The binder covers a mostly apolar sheet face on bL21, a protein of the large subunit of the bacterial ribosome. Strands supply most of this surface, and two loops with charged and polar groups border it. The binder is a minibinder of three helices.

Target, bL21: MYAIVEIAGKQFKVTKDLYIYTPKMDQEAGSSVSFDKILLLQNDQDIQVGDPTVAGAKIEGKVIEHVKGDKIIVFKRKRRKGYKTKQGHRQGYTKVLIQNILR

Starting binder: DDEYEELKRKIKELIKELEKKGKKDFSKKFLKIFRRILDNPPDEGSFDVYEVLLEILKKILKKLNQ

The two are predicted to dock like this:
């Protein structure tokens, strides 16, 4: 079972017990958070597609820590020729544990 | 970059295939979602999101062919 969730304008693939790194959030480490902008849900043979969000769905998570981001791999593929990306910038991220995907 | 463009091309192709098979409502919903994803520059999780979208489109089309 997995979902696509939109958090702070960015989309993430999430499953239960996954850690994700979102744009910095204000909640303290240990706080519970929820996300209600779910674009897609897939559970075995059941596929729900949002228009653009799935009504009544939400994801529950827990803030684990806030980190600065130059050690986070921003791309899983080789860098583009010319290297015009923002290499070396320290962006603030929040590590979130995905606890539940609720329908 | 070429892998991202290929994924985007495949996703567009399958969205159009949904419309051709009479699934206009799904095609419109996927297009809205796809446009939201395209508004963001690629980052660590972007490839996984495109792959999920492609996988779901393939599953729906596979069921239509049964």
């Amino acid at each position: 079972m997995y979902a696509i969730v939109e958090i702070a304008g960015k989309q993430f693939k999430v499953t239960k017990d996954l850690y994700i790194y979102t744009p910095k959030m204000d909640q303290e480490a240990g706080s519970s958070v929820s996300f209600d902008k779910i674009l897609l849900l897939q559970n075995d043979q059941d596929i729900q597609v949002g228009d653009p969000t799935v009504a009544g769905a939400k994801i529950e998570g827990k803030v684990i820590e806030h980190v600065k981001g130059d050690k986070i791999i921003v791309f899983k593929r080789k860098r583009r020729k010319g290297y015009k990306t923002k290499q070396g910038h320290r962006q603030g991220y929040t590590k979130v544990l995905i606890q539940n995907i609720l329908r | 970059d070429d892998e991202y463009e290929e994924l985007k091309r495949k996703i567009k192709e399958l969205i159009k295939e949904l419309e051709k098979k009479g699934k206009k409502d799904f095609s419109k919903k996927f297009l809205k979602i796809f446009r939201r994803i395209l508004d963001n520059p690629p980052d660590e999780g972007s490839f996984d999101v495109y792959e999920v979208l492609l996988e779901i489109l393939k599953k729906i089309l596979k069921k239509l062919n049964q």

On the target, Tyr2, Ile4, Phe12, Leu39, Leu40, Ile47 and Val49 form the greasy part of the site. Glu6, Lys10, Lys13 and Asp51 add charge, while Gly9 and Gln11 offer hydrogen bonds. The starting binder met them with helix 2, helix 3 and the loop between. Phe26, Phe30 and Ile33 of helix 2 and Val49, Val52 and Ile56 of helix 3 covered the apolar patch. Lys32 paired with target Asp51, Arg36 with Glu6, and loop residue Asp43 with Lys10. The side chain of loop residue Asn40 hydrogen-bonded to Gln11 and to the backbone of Gly9.

Every structure and every change in binding described here was computed, not measured; whether any of these designs really binds is unknown. Each variant is compared with the parent, the best design so far.

## Variant 1: Phe47Leu, Val49Tyr, Glu55Lys

If these three helix 3 changes are made, the binder is predicted to bind far worse, so the parent stayed. Val49 had packed on target Ile4, Gln11 and Phe12; Phe47 had no steady contact, and Glu55 only grazed Tyr2. The model could not settle on a pose for the variant. Tyrosine is much larger than valine and may not have fitted, though the three changes were not separated.

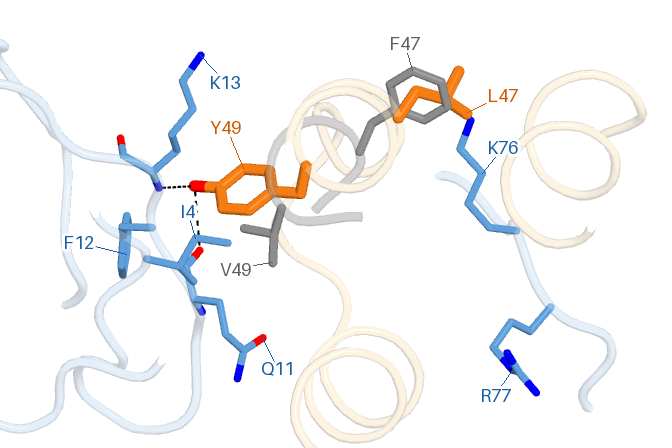
Close-up of Val49Tyr and Phe47Leu, old side chains gray and new ones orange, with target residues Ile4, Gln11, Phe12, Lys13, Lys76 and Arg77 in blue. Only one of the repeated predictions is pictured each time, with dashes for its possible hydrogen bonds; the text follows the consensus of the predictions, so the two can differ.

## Variant 2: Tyr4Asp, Ile33Val, Asp48Trp

Predicted binding strength for this variant was lower than for the parent, which was kept. Residue 4, in helix 1, touched nothing steadily before or after. In helix 2, Val33 kept target Leu39 but exchanged Leu40 for Gly50 and Pro52. In helix 3, Asp48 had packed on Lys13; Trp48 added Ile4, Gln11 and Phe12. Meanwhile Asn40 lost both hydrogen bonds, a polar loss that the extra aromatic packing may not have repaid.

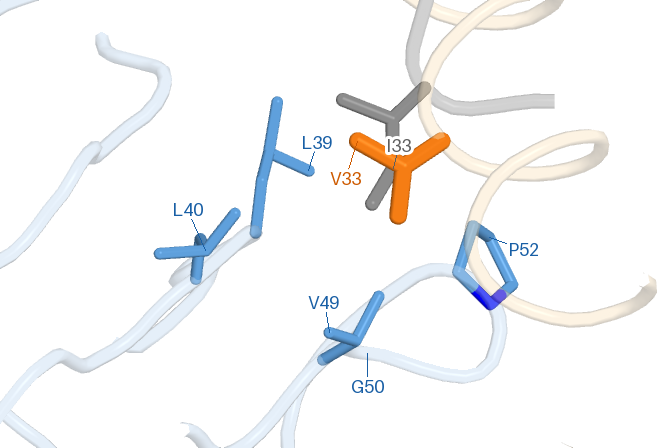
Close-up of Ile33Val beside target residues Leu39, Leu40, Val49, Gly50 and Pro52.

## Variant 3: Ile37Asn, Asn40Thr, Glu55Asn

With these changes, binding was predicted to weaken greatly, and the parent stood. Asn37, near the end of helix 2, still packed on target Gln11 as Ile37 had. In the loop, Thr40 made neither of Asn40's hydrogen bonds and only brushed Gly9. Arg36 also lost its packing on Pro52, and Asn55 lost the light touch on Tyr2. Threonine lacks asparagine's amide, which probably contributed.

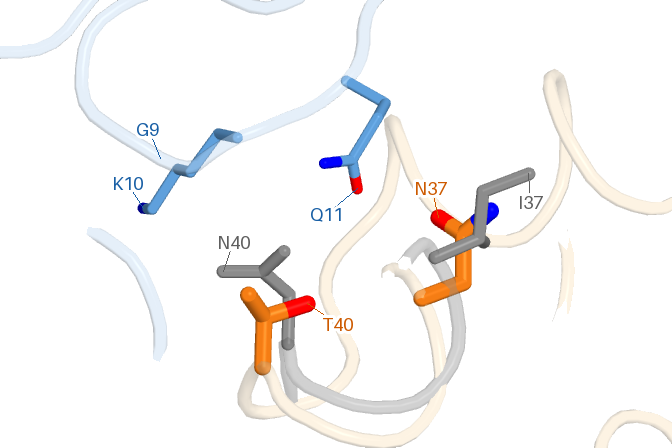
Close-up of Asn40Thr and Ile37Asn beside target residues Gly9, Lys10 and Gln11.

## Variant 4: Tyr4Met, Val49Asn, Val52Asn

If these changes are made, the binder is expected to bind far worse; the parent was retained. Val49 had packed on target Ile4, Gln11 and Phe12, and Val52, one turn along helix 3, on Tyr2, Ile4 and Lys13. No reliable placement emerged for the variant. Two polar asparagines facing a largely apolar patch are a likely reason. Residue 4 had made no steady contact in the parent.

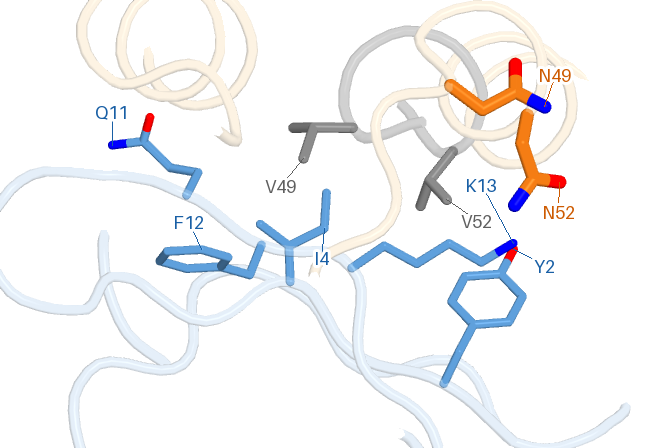
Close-up of Val52Asn and Val49Asn, the variant laid onto the earlier design's pose, with target residues Tyr2, Ile4, Gln11, Phe12 and Lys13.

## Variant 5: Glu3Asp, Lys29Glu, Phe47Tyr

Binding strength for this variant was modelled as much lower than the parent's, and the parent remained. Residues 3 and 47 had no steady target contact in either design. Lys29, in helix 2, had packed on target Val49 and Asp51. Glu29 kept Val49 but placed a negative charge close to negative Asp51, and that repulsion is the probable cause.

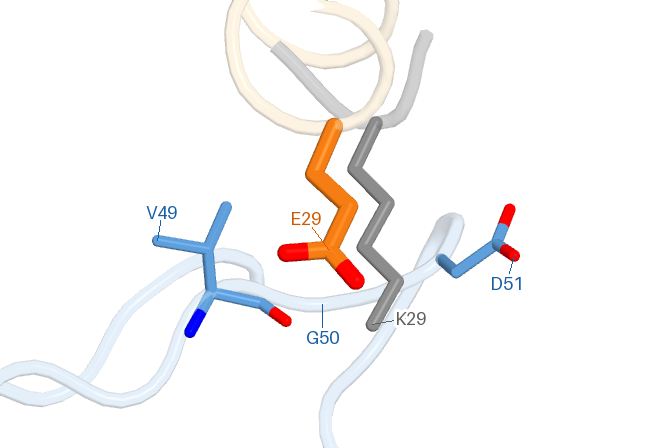
Close-up of Lys29Glu beside target residues Val49, Gly50 and Asp51.

## Variant 6: Ile37Ala, Asn40Glu, Ile60Leu

With these changes, binding was predicted to weaken, so the parent was unchanged. Ala37 hardly reached target Gln11, and Glu40 made no steady contact in place of Asn40's two hydrogen bonds. Leu60, in helix 3, still packed on Ile47. Elsewhere Lys32 lost its salt bridge with Asp51, while Ile33 and Phe34 gained packing. The smaller side chain at 37 and the lost hydrogen bonds may both have cost binding.

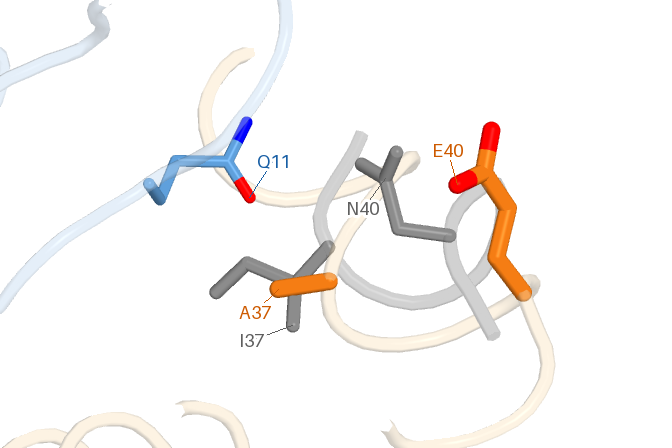
Close-up of Asn40Glu and Ile37Ala, the old binder laid onto the new pose, with target residue Gln11.

## Variant 7: Glu13Ala, Phe26Leu, Leu54Ile

If these changes are made, the binder is predicted to bind better, and this variant became the new parent. Leu26, in helix 2, packed on target Val49 just as Phe26 had. Residue 13 in helix 1 and residue 54 in helix 3 had no steady contact before or after. The contacts therefore do not explain the gain, and none of the three changes can be singled out.

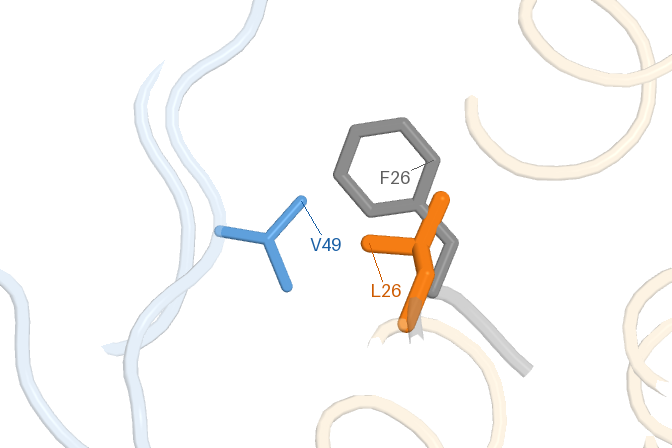
Close-up of Phe26Leu beside target residue Val49.

## Variant 8: Phe30Ile, Asp43Lys, Val52Ala

Predicted binding strength for this variant was higher than the parent's, and it became the parent in turn. Ile30, in helix 2, kept target Val49 but gave up Leu40. Lys43, in the loop, lost the salt bridge that Asp43 had made with Lys10. Ala52 still packed on Tyr2, Ile4 and Lys13, and its backbone now hydrogen-bonded to Tyr2. The smaller side chain may have allowed that closer approach.

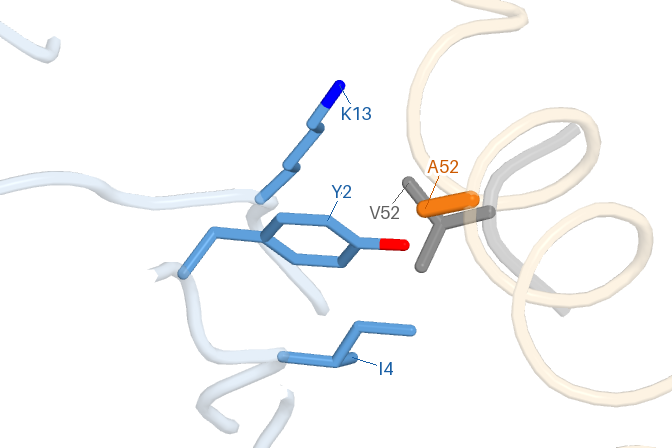
Close-up of Val52Ala beside target residues Tyr2, Ile4 and Lys13.

## Variant 9: Arg36Pro, Val49Ile, Ile60Tyr

With these changes, binding was predicted to weaken greatly; the parent held. Arg36 had formed a salt bridge with target Glu6, a backbone hydrogen bond to Gln11 and packing on Pro52. Pro36 kept none of these. Ile49 lost Phe12, while Tyr60 gained a hydrogen bond to Asp46. Proline carries no charge and tends to disrupt helices, which plausibly outweighed that gain.

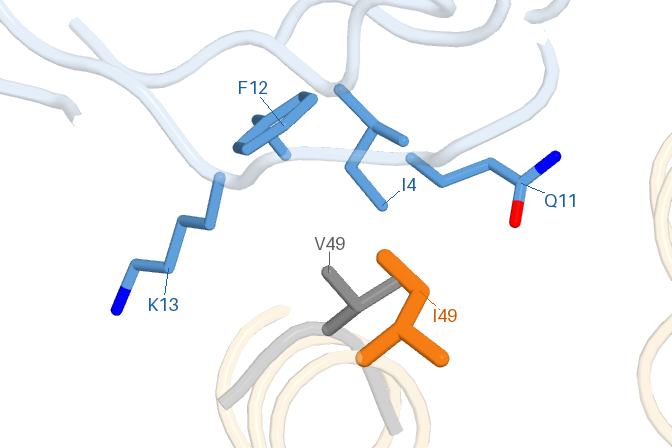
Close-up of Val49Ile beside target residues Ile4, Gln11, Phe12 and Lys13.

## Variant 10: Lys29Ile, Ala52Ile, Lys59Leu

If these changes are made, the binder is expected to bind far worse, and the parent was kept. Lys29 had packed on target Asp51, Lys59 on Ile47, and Ala52 closely on Tyr2, Ile4 and Lys13. The model gave no dependable pose for the variant. Isoleucine is bulkier than alanine and may have crowded the contact at 52, but the other two changes could also have contributed.

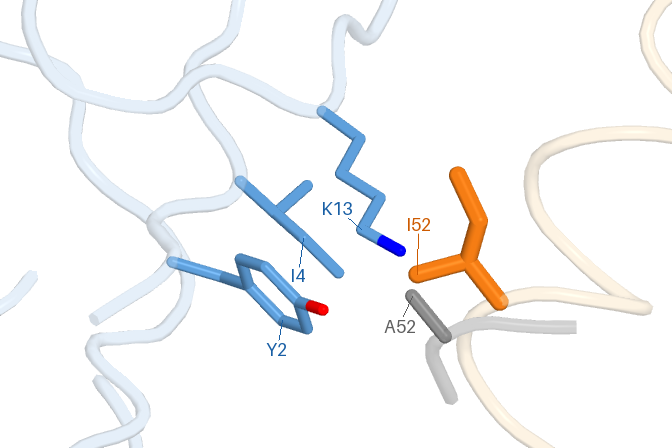
Close-up of Ala52Ile beside target residues Tyr2, Ile4 and Lys13.

## Variant 11: Lys32His, Gly45Val, Asp48Ser

Binding strength for this variant was predicted to be about level with the parent's, so the parent was not replaced. His32 lost the helix 2 salt bridge with target Asp51, Val45 only grazed Gln11, and Ser48 touched Lys13 more lightly than Asp48 had. In compensation, perhaps, binder Glu44 formed a salt bridge with Lys10 and Val49 added packing on Lys13.

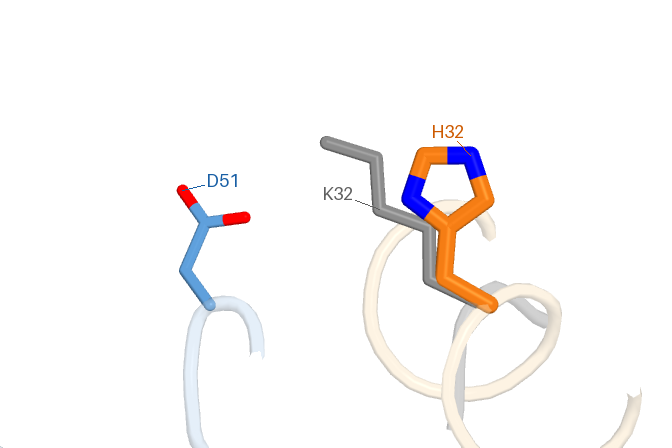
Close-up of Lys32His beside target residue Asp51.

## Variant 12: Arg36Lys, Asp48Ser, Glu55Phe

With these changes, binding was predicted to weaken greatly, leaving the parent in place. Lys36 kept the salt bridge with target Glu6 and packed on Leu39, but lost the backbone hydrogen bond to Gln11 and the packing on Pro52. Ser48 still packed on Lys13. Glu55 had hydrogen-bonded to Tyr2; Phe55, which cannot do so through its side chain, only skimmed Tyr2 and Gln42. The losses at 36 and 55 cannot be weighed separately.

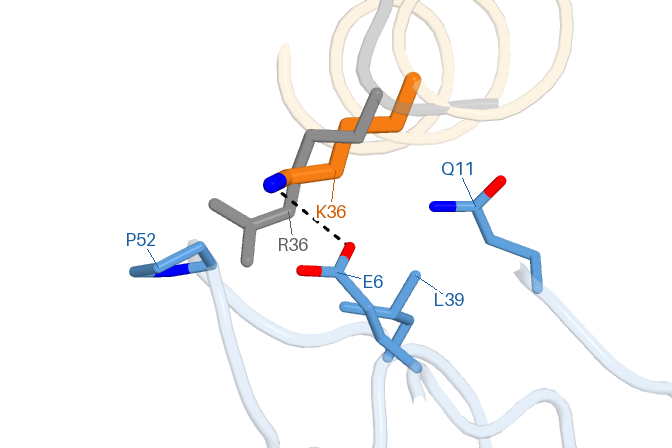
Close-up of Arg36Lys beside target residues Glu6, Gln11, Leu39 and Pro52.

## Variant 13: Lys29Arg, Ile30Ala, Asp48Glu

If these changes are made, the binder is predicted to bind far worse; the parent carried on. Arg29 actually gained contacts, packing on target Val49 and Asp51 and hydrogen-bonding to the backbone of Val49. Ala30, however, scarcely met Val49, where Ile30 had packed, and Glu48 touched Lys13 only lightly. Lost apolar bulk at 30 is one possible reason.

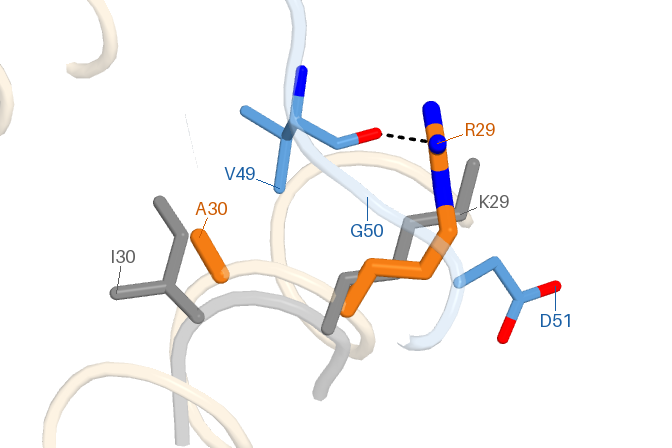
Close-up of Lys29Arg and Ile30Ala beside target residues Val49, Gly50 and Asp51.

## Variant 14: Ile33Val, Arg36Lys, Lys63Arg

Predicted binding strength for this variant was lower than the parent's, and the parent stayed. Val33 kept target Leu39 and Leu40. Arg63, late in helix 3, kept the hydrogen bond to the backbone of Gln45 and packed on that residue too. Lys36 again held Glu6 but lost Gln11 and Pro52. Lysine preserves arginine's charge but not its broader polar group, which may matter here.

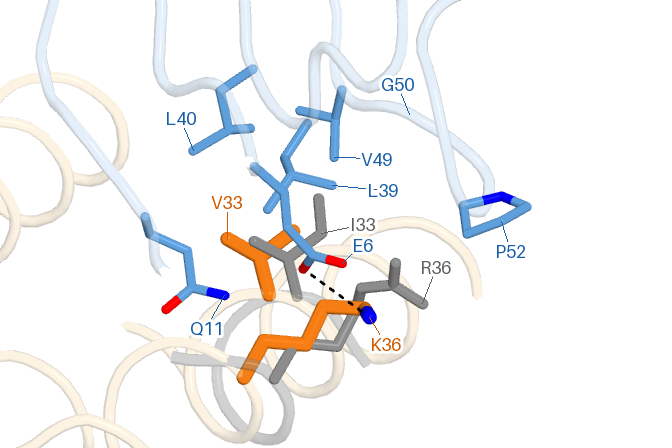
Close-up of Arg36Lys and Ile33Val beside target residues Glu6, Gln11, Leu39, Leu40, Val49, Gly50 and Pro52.

## Variant 15: Lys29Phe, Lys32Gly, Ile56Val

With these changes, binding was predicted to weaken greatly, and the parent was retained. Phe29 gained packing on target Val49 and Gly50, and Gly32 lost the salt bridge with Asp51. Val56, in the middle of helix 3, kept Leu40 and Ile47 but not Tyr2 or Gln42. Since His32 had also lost that salt bridge without a clear penalty, glycine's tendency to loosen helices may matter more.

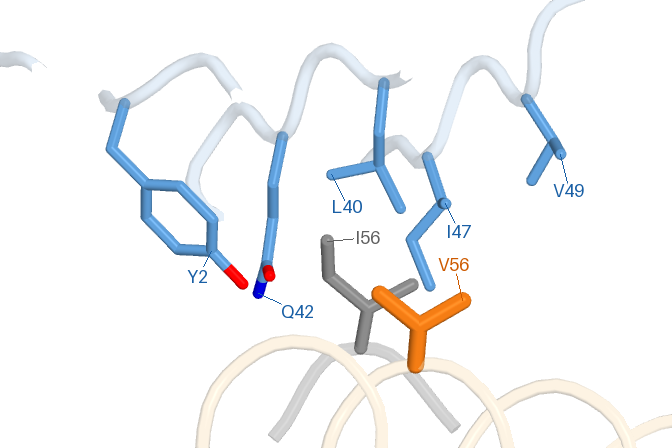
Close-up of Ile56Val beside target residues Tyr2, Leu40, Gln42, Ile47 and Val49.

## Variant 16: Ile33Leu, Leu53Gln, Lys63Thr

If these changes are made, the binder is expected to bind far worse, so the parent remained. The whole binder shifted on the target. Leu33 lost Leu39 and Leu40, and Arg36 lost Gln11 and Pro52. Gln53 gained a hydrogen bond to the backbone of Gly50, and Thr63 packed on Ile4 and Lys13. With so much moving at once, the contacts do not show which change was responsible.

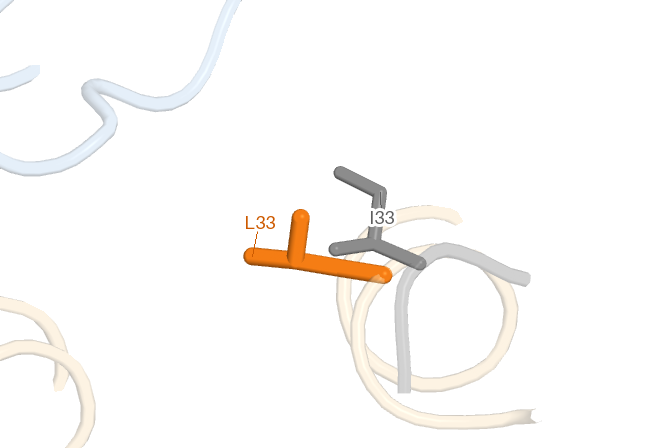
Close-up of Ile33Leu, the old binder laid onto the new pose, with no target residue close enough to be drawn.

## Variant 17: Leu26Met, Asn40Ser, Ala52Arg

Binding strength for this variant was predicted to be far below the parent's, and the parent was kept. Leu26 had packed on target Val49, Asn40 had hydrogen-bonded to Gln11 and the backbone of Gly9, and Ala52 had sat against Tyr2, Ile4 and Lys13. The variant found no trustworthy pose. Arginine at 52 is long and positive, a poor match for a close contact beside Lys13.

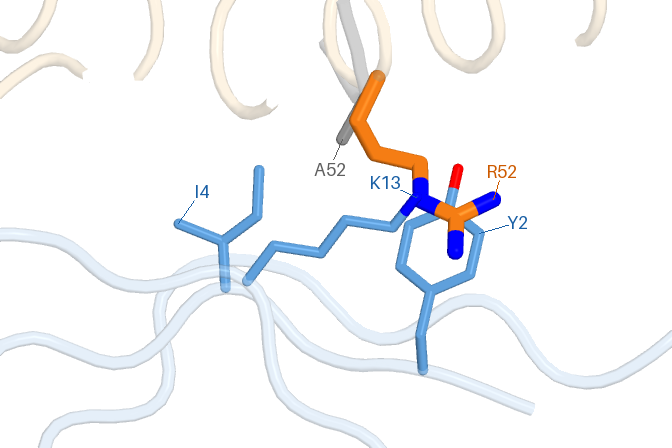
Close-up of Ala52Arg, the variant laid onto the earlier design's pose, with target residues Tyr2, Ile4 and Lys13.

## Variant 18: Ile37Ser, Asn40His, Lys63His

With these changes, binding was predicted to weaken greatly, and the parent was not displaced. Ser37 barely met target Gln11. His40 packed on Gly9 but made neither of Asn40's hydrogen bonds, and His63 lost the one to the backbone of Gln45. New contacts from Lys29, Leu53 and Lys59 did not make up the difference. The lost hydrogen bonds offer a reasonable, unproven explanation.

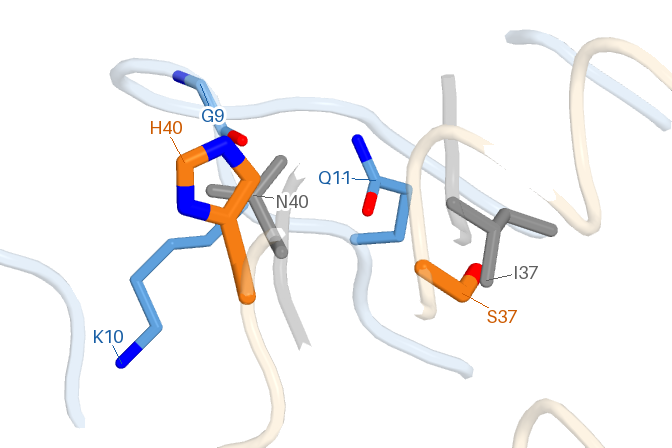
Close-up of Asn40His and Ile37Ser beside target residues Gly9, Lys10 and Gln11.

## What this target wants from a binder

The best design by prediction was the variant carrying Phe30Ile, Asp43Lys and Val52Ala on top of Glu13Ala, Phe26Leu and Leu54Ile. It was predicted to bind better than the starting binder.

Final binder: DDEYEELKRKIKALIKELEKKGKKDLSKKILKIFRRILDNPPKEGSFDVYEALIEILKKILKKLNQ

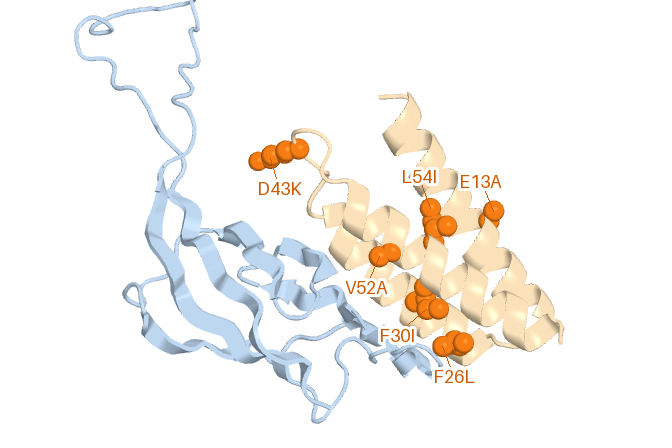
The whole final complex, target pale blue and binder pale orange, with the side chains that differ from the start shown as orange spheres.

The predictions favor a compact apolar core on helices 2 and 3. Against target Val49, Leu26 and Ile30 served well. Ile33 suits Leu39 and Leu40, and Ile56 suits Tyr2, Leu40 and Ile47. Val49 of the binder suits Ile4, Gln11 and Phe12; tyrosine, asparagine and isoleucine there all came with large predicted losses. Position 52 wants a small side chain: alanine arrived with a gain, whereas asparagine, isoleucine and arginine came in variants with no settled pose.

Around this core, the predictions favor specific polar groups. Asn40 reaches Gln11 and Gly9, and all four replacements came with losses. Arg36 serves Glu6, Gln11 and Pro52 together; lysine kept only the first, and proline none. Lys29 beside Asp51 is best left alone, and an acid there is especially suspect. Glu55 and Lys63 also look worth keeping.

Not every charge pair is essential. The one between Asp43 and target Lys10 disappeared in a variant predicted to improve, and the one between Lys32 and Asp51 disappeared in a variant predicted to hold level. Avoid bulk at 52, polar groups in the apolar core, and proline or glycine within helix 2. Because changes came in threes, these are leanings, not proofs, and Ile37 is especially uncertain: it changed only alongside Asn40.